Researcher: The target is Ferredoxin-1, with this sequence: MTFFSVQLITPQGPAKFDCPDDEYILDAAEQAGIDMSYSCRAGACSSCVGRLIEGTLDQTDQSFLDEEQIKDRYVLLCVAYATSDLIVKTDCEEELW

The starting nanobody is: EVQLVESGGGLVQPGGSLRLSCAASGRLFNIVFMAWYRQAPGKGRELVAGILDGGDTFYADSVKGRFTISRDNAKNTLYLQMNSLRPEDTAVYYCVAVQLDPDGDTRGGVITTRYWGQGTLVTVSS

The predicted pose of the binder on its target:
Amino acid sequence: MTFFSVQLITPQGPAKFDCPDDEYILDAAEQAGIDMSYSCRAGACSSCVGRLIEGTLDQTDQSFLDEEQIKDRYVLLCVAYATSDLIVKTDCEEELW
Amino acid sequence: EVQLVESGGGLVQPGGSLRLSCAASGRLFNIVFMAWYRQAPGKGRELVAGILDGGDTFYADSVKGRFTISRDNAKNTLYLQMNSLRPEDTAVYYCVAVQLDPDGDTRGGVITTRYWGQGTLVTVSS
């Protein structure tokens, strides 16, 4: 099991935690004590939307974002796995509209 | 390639101010994030402040209220205004830029490349 360093940029400020490569980023953040916004965890709504600043991830389980939103770096953190160290802006639901 | 050159570091007394500059040159398309990192002696690099391509800024808690990041797009220059400097701000400060790879990622994400400057030393001491 590999751990990646994840830097979250949240409305409350930056927060950093180690994320196992086999846990969703949202779940690992909550286990590390970081307060996250969400209304579902199925990858079918926008409440866990973030925007990738740096790194790579795997969000093949997501079903809400369209192709252009994915190319514009939007991610559903509730169903995304880290595949490198990351910097991610959280709470980006407003940017989709 | 992107090249980043920092300037503006130096020796300053506690409570003083410095303004760091980072001149960017080269292939500057799709720069989605610019930031200042710092590395104190014997410690790892830490994120100090960042600015996103949409203009949003963020700061480490240790510098919030004292440091201001800004960007002059016409000059391709990133700035860090550092006020109320403390001895613990002593570090080498690095400019960072993150460039989006337009080819994308096949896993539903994107690929980026991070560029680093060579750093500028800031020493805060009596």

How does it sit?

Modeller: All structures and binding changes here are predictions, not measurements. Numbering runs sequentially along each chain, without an antibody scheme.

The binder's Phe33 in CDR1 and Leu52 in CDR2 cover Ile53 on a target strand, while its Phe58 rests on target Ile9. Salt bridges join binder Asp53 to target Arg73, binder Asp56 to target Lys89, and binder Arg114 to target Glu54. CDR3 also follows the target loop from Gly55 to Gln59. This design is the reference until a variant improves on it and takes over.

Researcher: What does Asp53Gln+Thr112Ile do to the binder?

Modeller: Predicted binding is much weaker. The mutations remove the charge paired with target Arg73 and the CDR3 hydroxyl that hydrogen-bonds to the backbone of target Gly55. Either loss could matter, and the variant has no reliable pose.

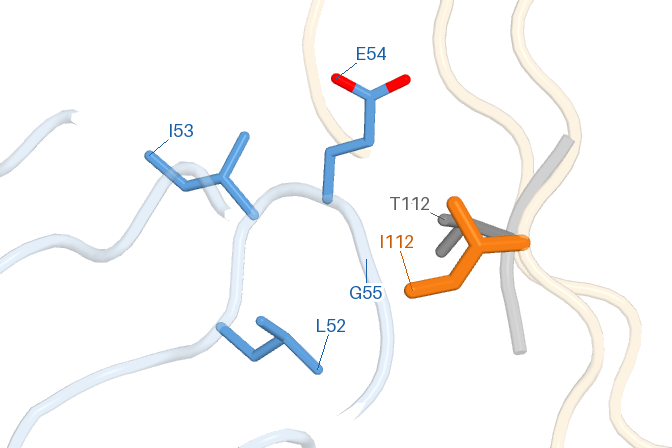
Thr112Ile overlaid on the earlier pose near target Glu54 and Gly55, with the old side chain gray, the new one orange and target residues blue. Here and below, any dashes link polar atoms that lie close in one sampled model; a bond that most other predictions lack is treated as absent in the text.

Researcher: And Gly108Trp, in CDR3?

Modeller: It is predicted to be neutral. Tryptophan keeps the backbone hydrogen bond to target Gln59 and lies against target Asp58, Gln59 and Thr60. However, binder Arg107 loses its hold on that loop, perhaps cancelling the gain.

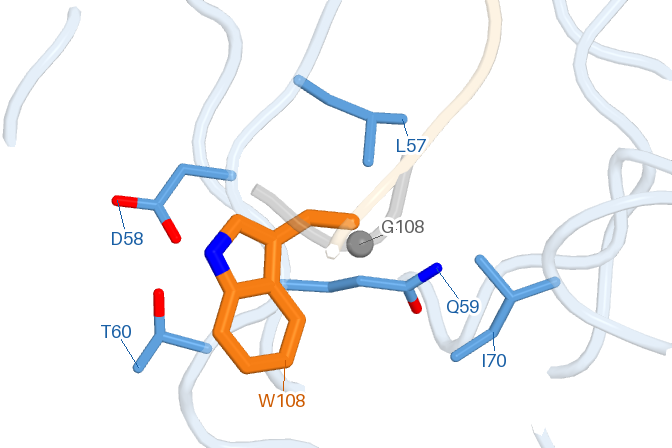
Gly108Trp beside target Asp58, Gln59 and Thr60.

Researcher: What about Val98Leu+Leu100Ile?

Modeller: The calculation disfavors it. In the reference, these CDR3 residues touch target Glu54 and Arg73, respectively. Both stay hydrophobic, so shape may be responsible, but the new contacts are uncertain.

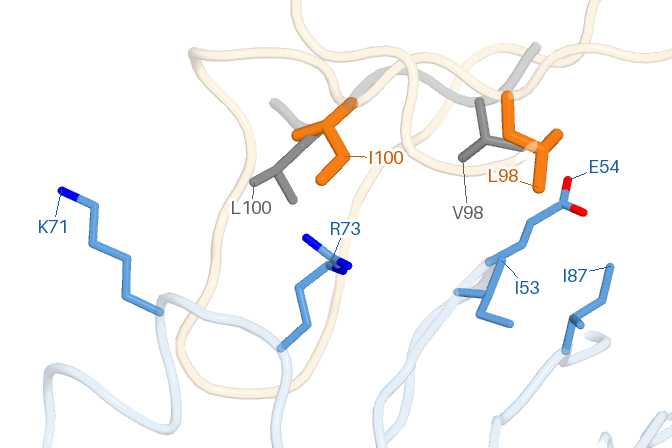
Val98Leu+Leu100Ile with target Ile53, Glu54 and Arg73.

Researcher: How does Gly108Leu+Thr112Tyr fare?

Modeller: Predicted affinity decreases sharply, and no dependable pose emerges. Leucine restricts a flexible backbone near target Gln59, while tyrosine may be too long to reproduce threonine's bond to target Gly55. Their effects cannot be separated.

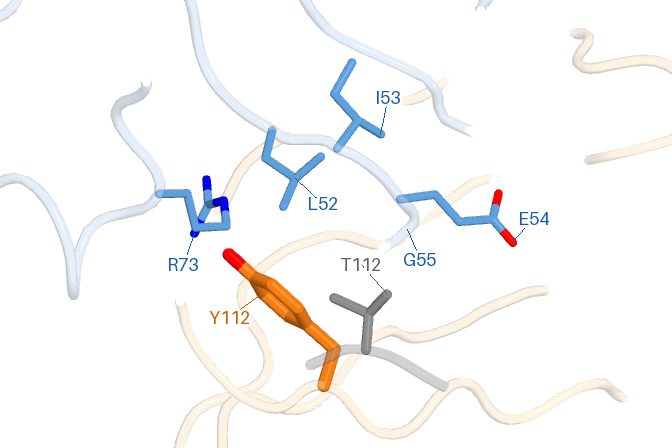
Thr112Tyr near target Ile53, Glu54 and Gly55.

Researcher: What happens with Arg114Ile?

Modeller: The modelled interaction gets weaker. This CDR3 arginine leans on target Glu54 and pairs with its charge. Isoleucine cannot form that salt bridge, a likely cause, though its placement is unresolved.

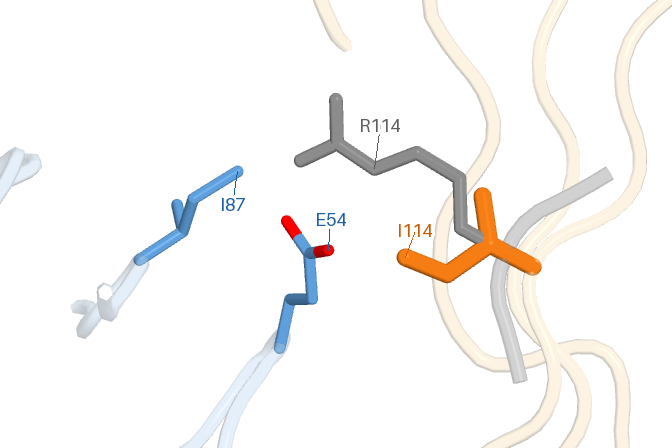
Arg114Ile with target Glu54 and Ile87.

Researcher: And Arg114Gly?

Modeller: It is predicted to be strongly deleterious, with no trustworthy pose. Glycine gives up both the charge and any side-chain packing against target Glu54, which may explain why it costs more than isoleucine.

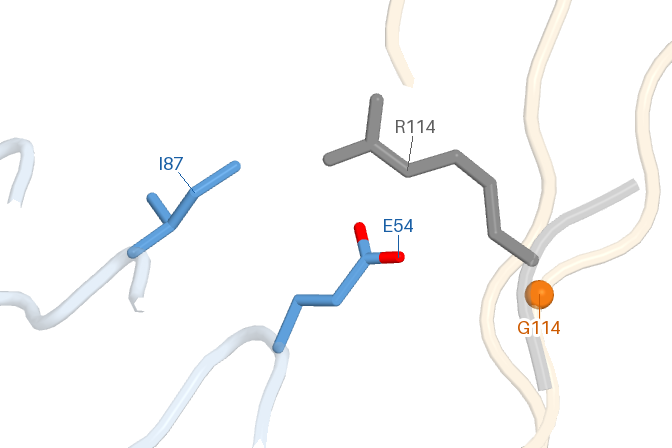
Arg114Gly with target Glu54 and Ile87.

Researcher: What does Thr112His do by itself?

Modeller: Predicted binding is far weaker. The variant cannot be placed reliably, but the ring may not fit where threonine bonds to target Gly55. A need for a small hydroxyl side chain would also fit both earlier pairs that changed this position.

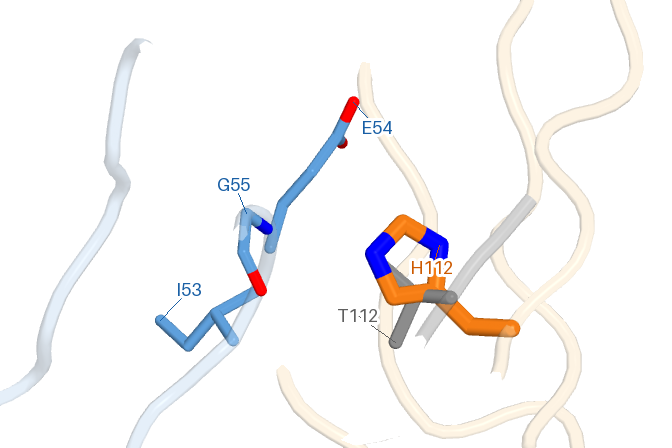
Thr112His beside target Ile53, Glu54 and Gly55.

Researcher: What about Phe33Leu, in CDR1?

Modeller: Predicted affinity increases greatly, making this the reference. Phenylalanine touches target Ile53 and Ile87, whereas leucine keeps only Ile53. Elsewhere, binder Phe58 gains target Pro14, and the binder's framework Lys64 bonds to the backbone of target Gln12, while binder Arg107 and Gly108 lose their bonds to target Gln59. The smaller side chain may let the whole nanobody settle differently.

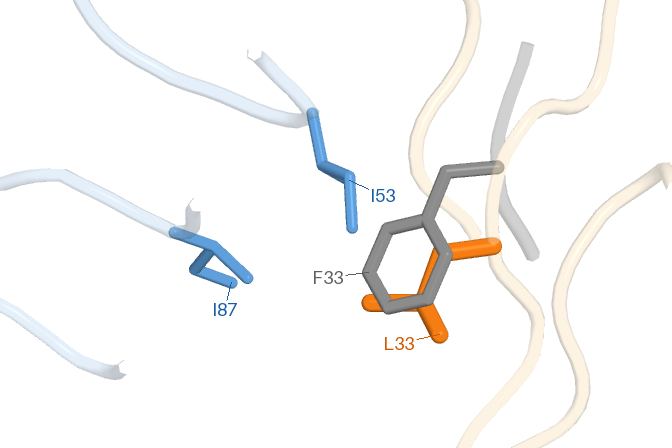
Phe33Leu with target Ile53 and Ile87.

Researcher: How does Val110Tyr+Arg114Asn compare with that?

Modeller: It is heavily disfavored by the calculation, and its pose is uncertain. Tyrosine may crowd valine's place against target Leu52 and Arg73. Asparagine removes the charge facing target Glu54, as the earlier replacements of that arginine do.

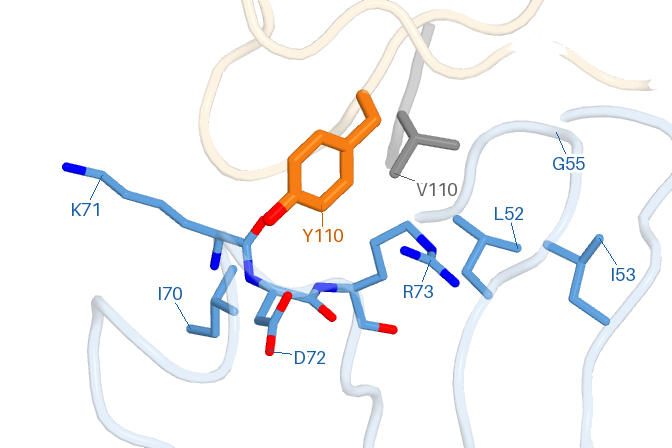
Val110Tyr overlaid on the earlier pose near target Leu52 and Arg73.

Researcher: And Asp105Leu, in CDR3?

Modeller: Predicted binding is essentially unchanged. Both side chains only graze Lys71 on a target helix, so there seems to be little lost or gained.

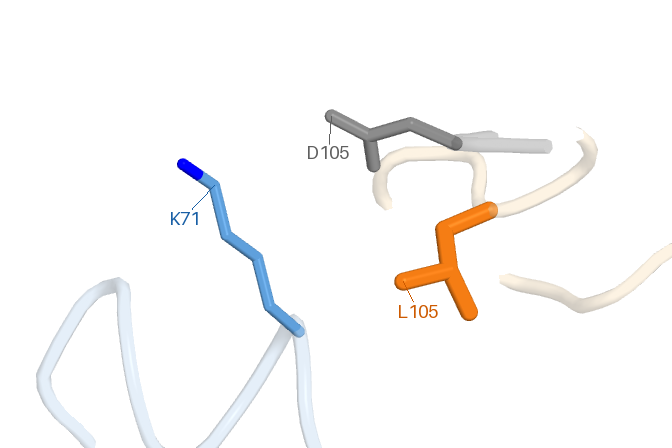
Asp105Leu near target Lys71.

Researcher: What comes of Leu33Phe+Gly108Leu?

Modeller: The modelled interaction gets much weaker. Phenylalanine still meets target Ile53, but binder Phe58 loses target Pro14. Binder position 108 only skims the target before and after, and binder Thr106 gains target Lys71. Undoing Phe33Leu plausibly contributes, given its effect alone, though Gly108Leu may too.

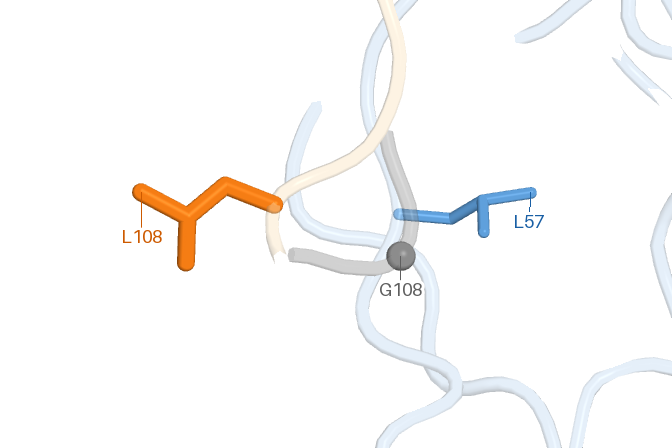
Gly108Leu near target Leu57, with the old binder overlaid on the new pose.

Researcher: What about Asp105Val?

Modeller: It is predicted to be beneficial and joins Phe33Leu in the reference. Where aspartate hardly reaches the target, valine sits against its Lys71 and Arg73, and binder Val110 gains target Glu54. Since leucine is neutral here, removing the charge seems insufficient. Valine's compact, branched shape may suit the hydrocarbon stems of those basic residues.

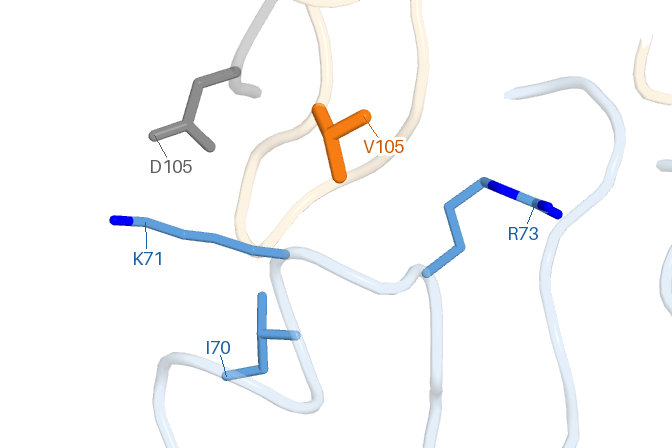
Asp105Val with target Ile70, Lys71 and Arg73.

Researcher: And Phe58Leu+Gly109Val?

Modeller: Predicted affinity decreases steeply, leaving no credible pose. CDR2 loses the ring covering target Ile9 and Pro14, and CDR3 gains bulk where glycine brushes target Leu52, Gly55 and Thr56. Either could be responsible.

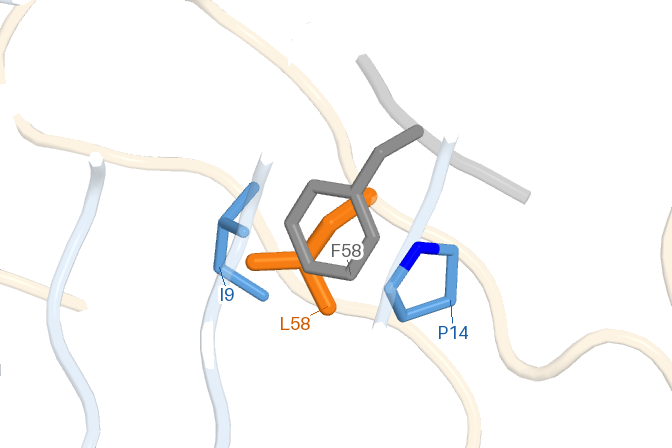
Phe58Leu with target Ile9 and Pro14.

Researcher: How does Val32Glu+Val98Phe do?

Modeller: The pair is predicted to be highly deleterious. In CDR1, glutamate turns simple contact with target Arg73 into a salt bridge, but binder Asp53 loses its own bridge there. Phenylalanine reaches target Ile87, while binder Leu33 and Leu52 both leave target Ile53. The new contacts appear to displace more valuable ones.

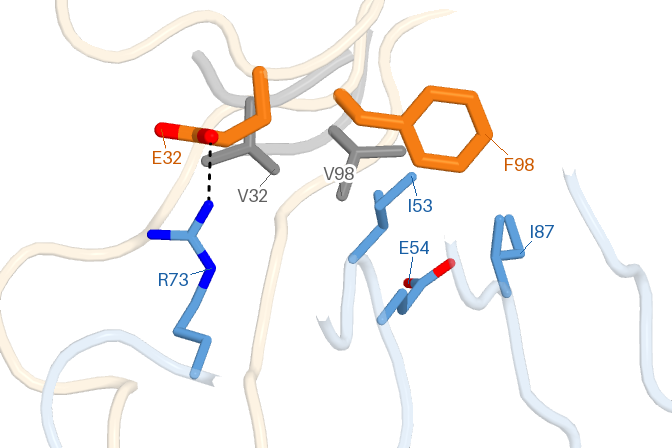
Val32Glu+Val98Phe with target Ile53, Arg73 and Ile87.

Researcher: What about Gly54Asp+Arg107Asn?

Modeller: Predicted binding is stronger, and both mutations enter the reference. In CDR2, glycine has no stable partner, whereas aspartate forms a salt bridge with target Lys89, despite lying near the like charge of target Glu95. In CDR3, asparagine keeps the contact with target Ile70 and hydrogen-bonds to target Gln59, which arginine does through its backbone. Neither mutation can be credited alone.

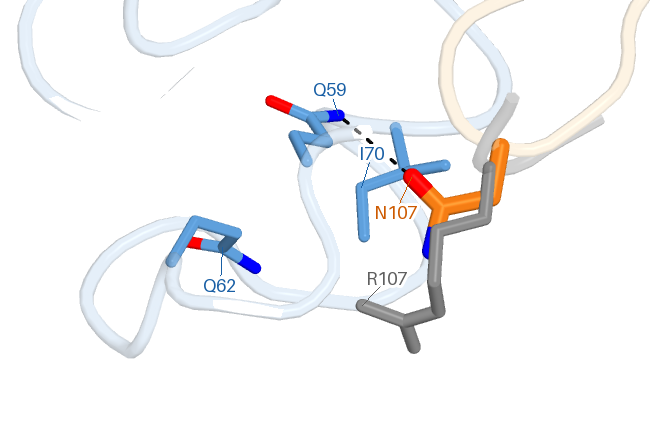
Arg107Asn with target Gln59, Gln62 and Ile70.

Researcher: What does Val98Lys do?

Modeller: It is disfavored by the calculation. Valine makes only glancing contact, while lysine reaches target Ile87 and forms a salt bridge with target Glu54. But binder Arg114 loses that partner, binder Leu33 loses target Ile53, and binder Leu47 loses target Gln7. As in the other variants at this position, extra bulk may disturb the neighbors.

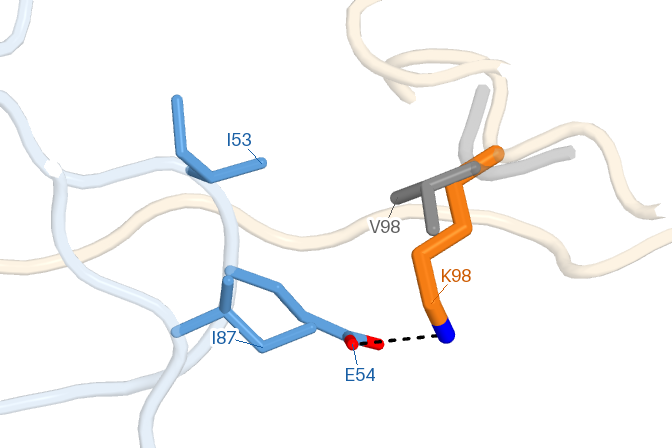
Val98Lys with target Ile53, Glu54 and Ile87.

Researcher: And Asn107Ile?

Modeller: Predicted affinity stays about level, so asparagine remains. Isoleucine rests against target Gln59 and Ile70 and bonds to Gln59 through its backbone, apparently an even exchange.

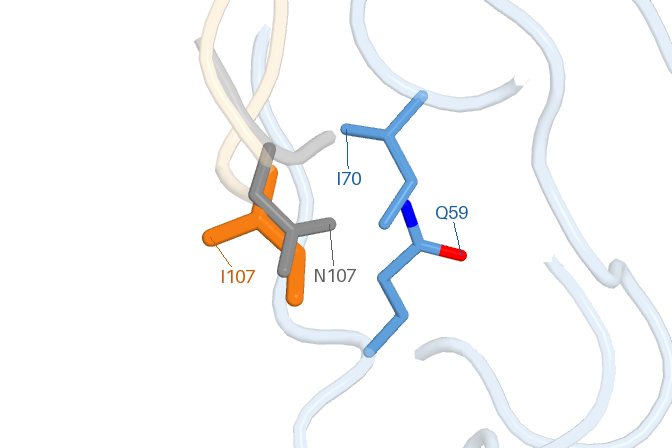
Asn107Ile with target Gln59 and Ile70.

Researcher: What about Phe58Trp+Leu100Trp?

Modeller: The modelled interaction gets weaker. Binder Trp58 retains target Ile9 and Pro14, and binder Trp100 meets target Arg73 more fully than leucine does. Yet the pose shifts. Despite some new contacts, binder Leu47 leaves target Gln7 and Pro14, and binder Leu52 leaves target Lys89. Accommodating one or both larger rings may cost more than it returns.

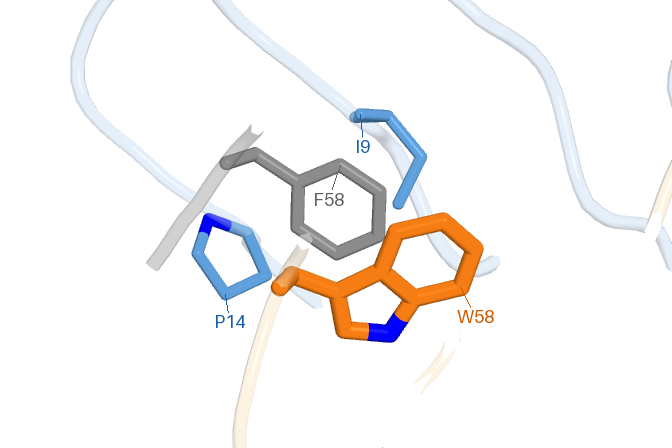
Phe58Trp with target Ile9 and Pro14.

Researcher: Which design is best overall?

Modeller: Phe33Leu+Gly54Asp+Asp105Val+Arg107Asn, which has a confidently modelled interface and far stronger predicted binding than the start. Its sequence is: EVQLVESGGGLVQPGGSLRLSCAASGRLFNIVLMAWYRQAPGKGRELVAGILDDGDTFYADSVKGRFTISRDNAKNTLYLQMNSLRPEDTAVYYCVAVQLDPDGVTNGGVITTRYWGQGTLVTVSS

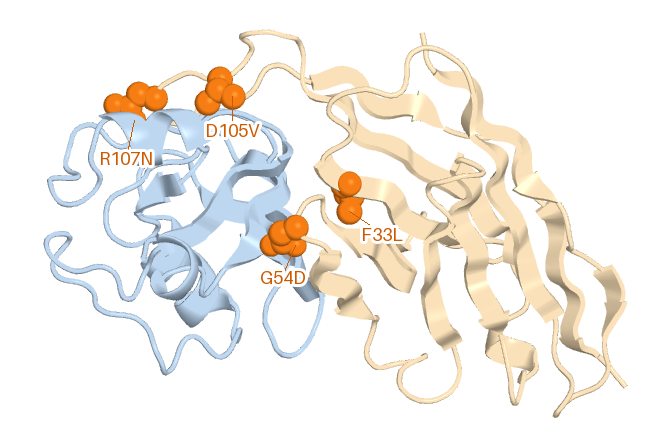
The final complex, with the target pale blue, the binder pale orange and side chains that differ from the start as orange spheres.

Researcher: What does this target want from a binder?

Modeller: The predictions favor closely fitted hydrophobic contacts. That means leucine rather than phenylalanine at binder position 33, joining binder Leu52 on target Ile53, and valine at binder position 105 against target Lys71 and Arg73. The best design also keeps its Phe58 over target Ile9 and Pro14 and its Val110 against target Leu52, although the evidence for those comes only from paired mutations.

Around these, the predictions favor complementary charges: acidic CDR2 residues facing target Arg73 and Lys89, and binder Arg114 facing target Glu54. They also favor keeping the small, polar threonine at binder position 112, while position 107 accepts either asparagine or isoleucine.

They argue against enlarging binder positions 98 and 112, uncovering target Ile53, and adding a salt bridge that merely takes the partner from an existing one.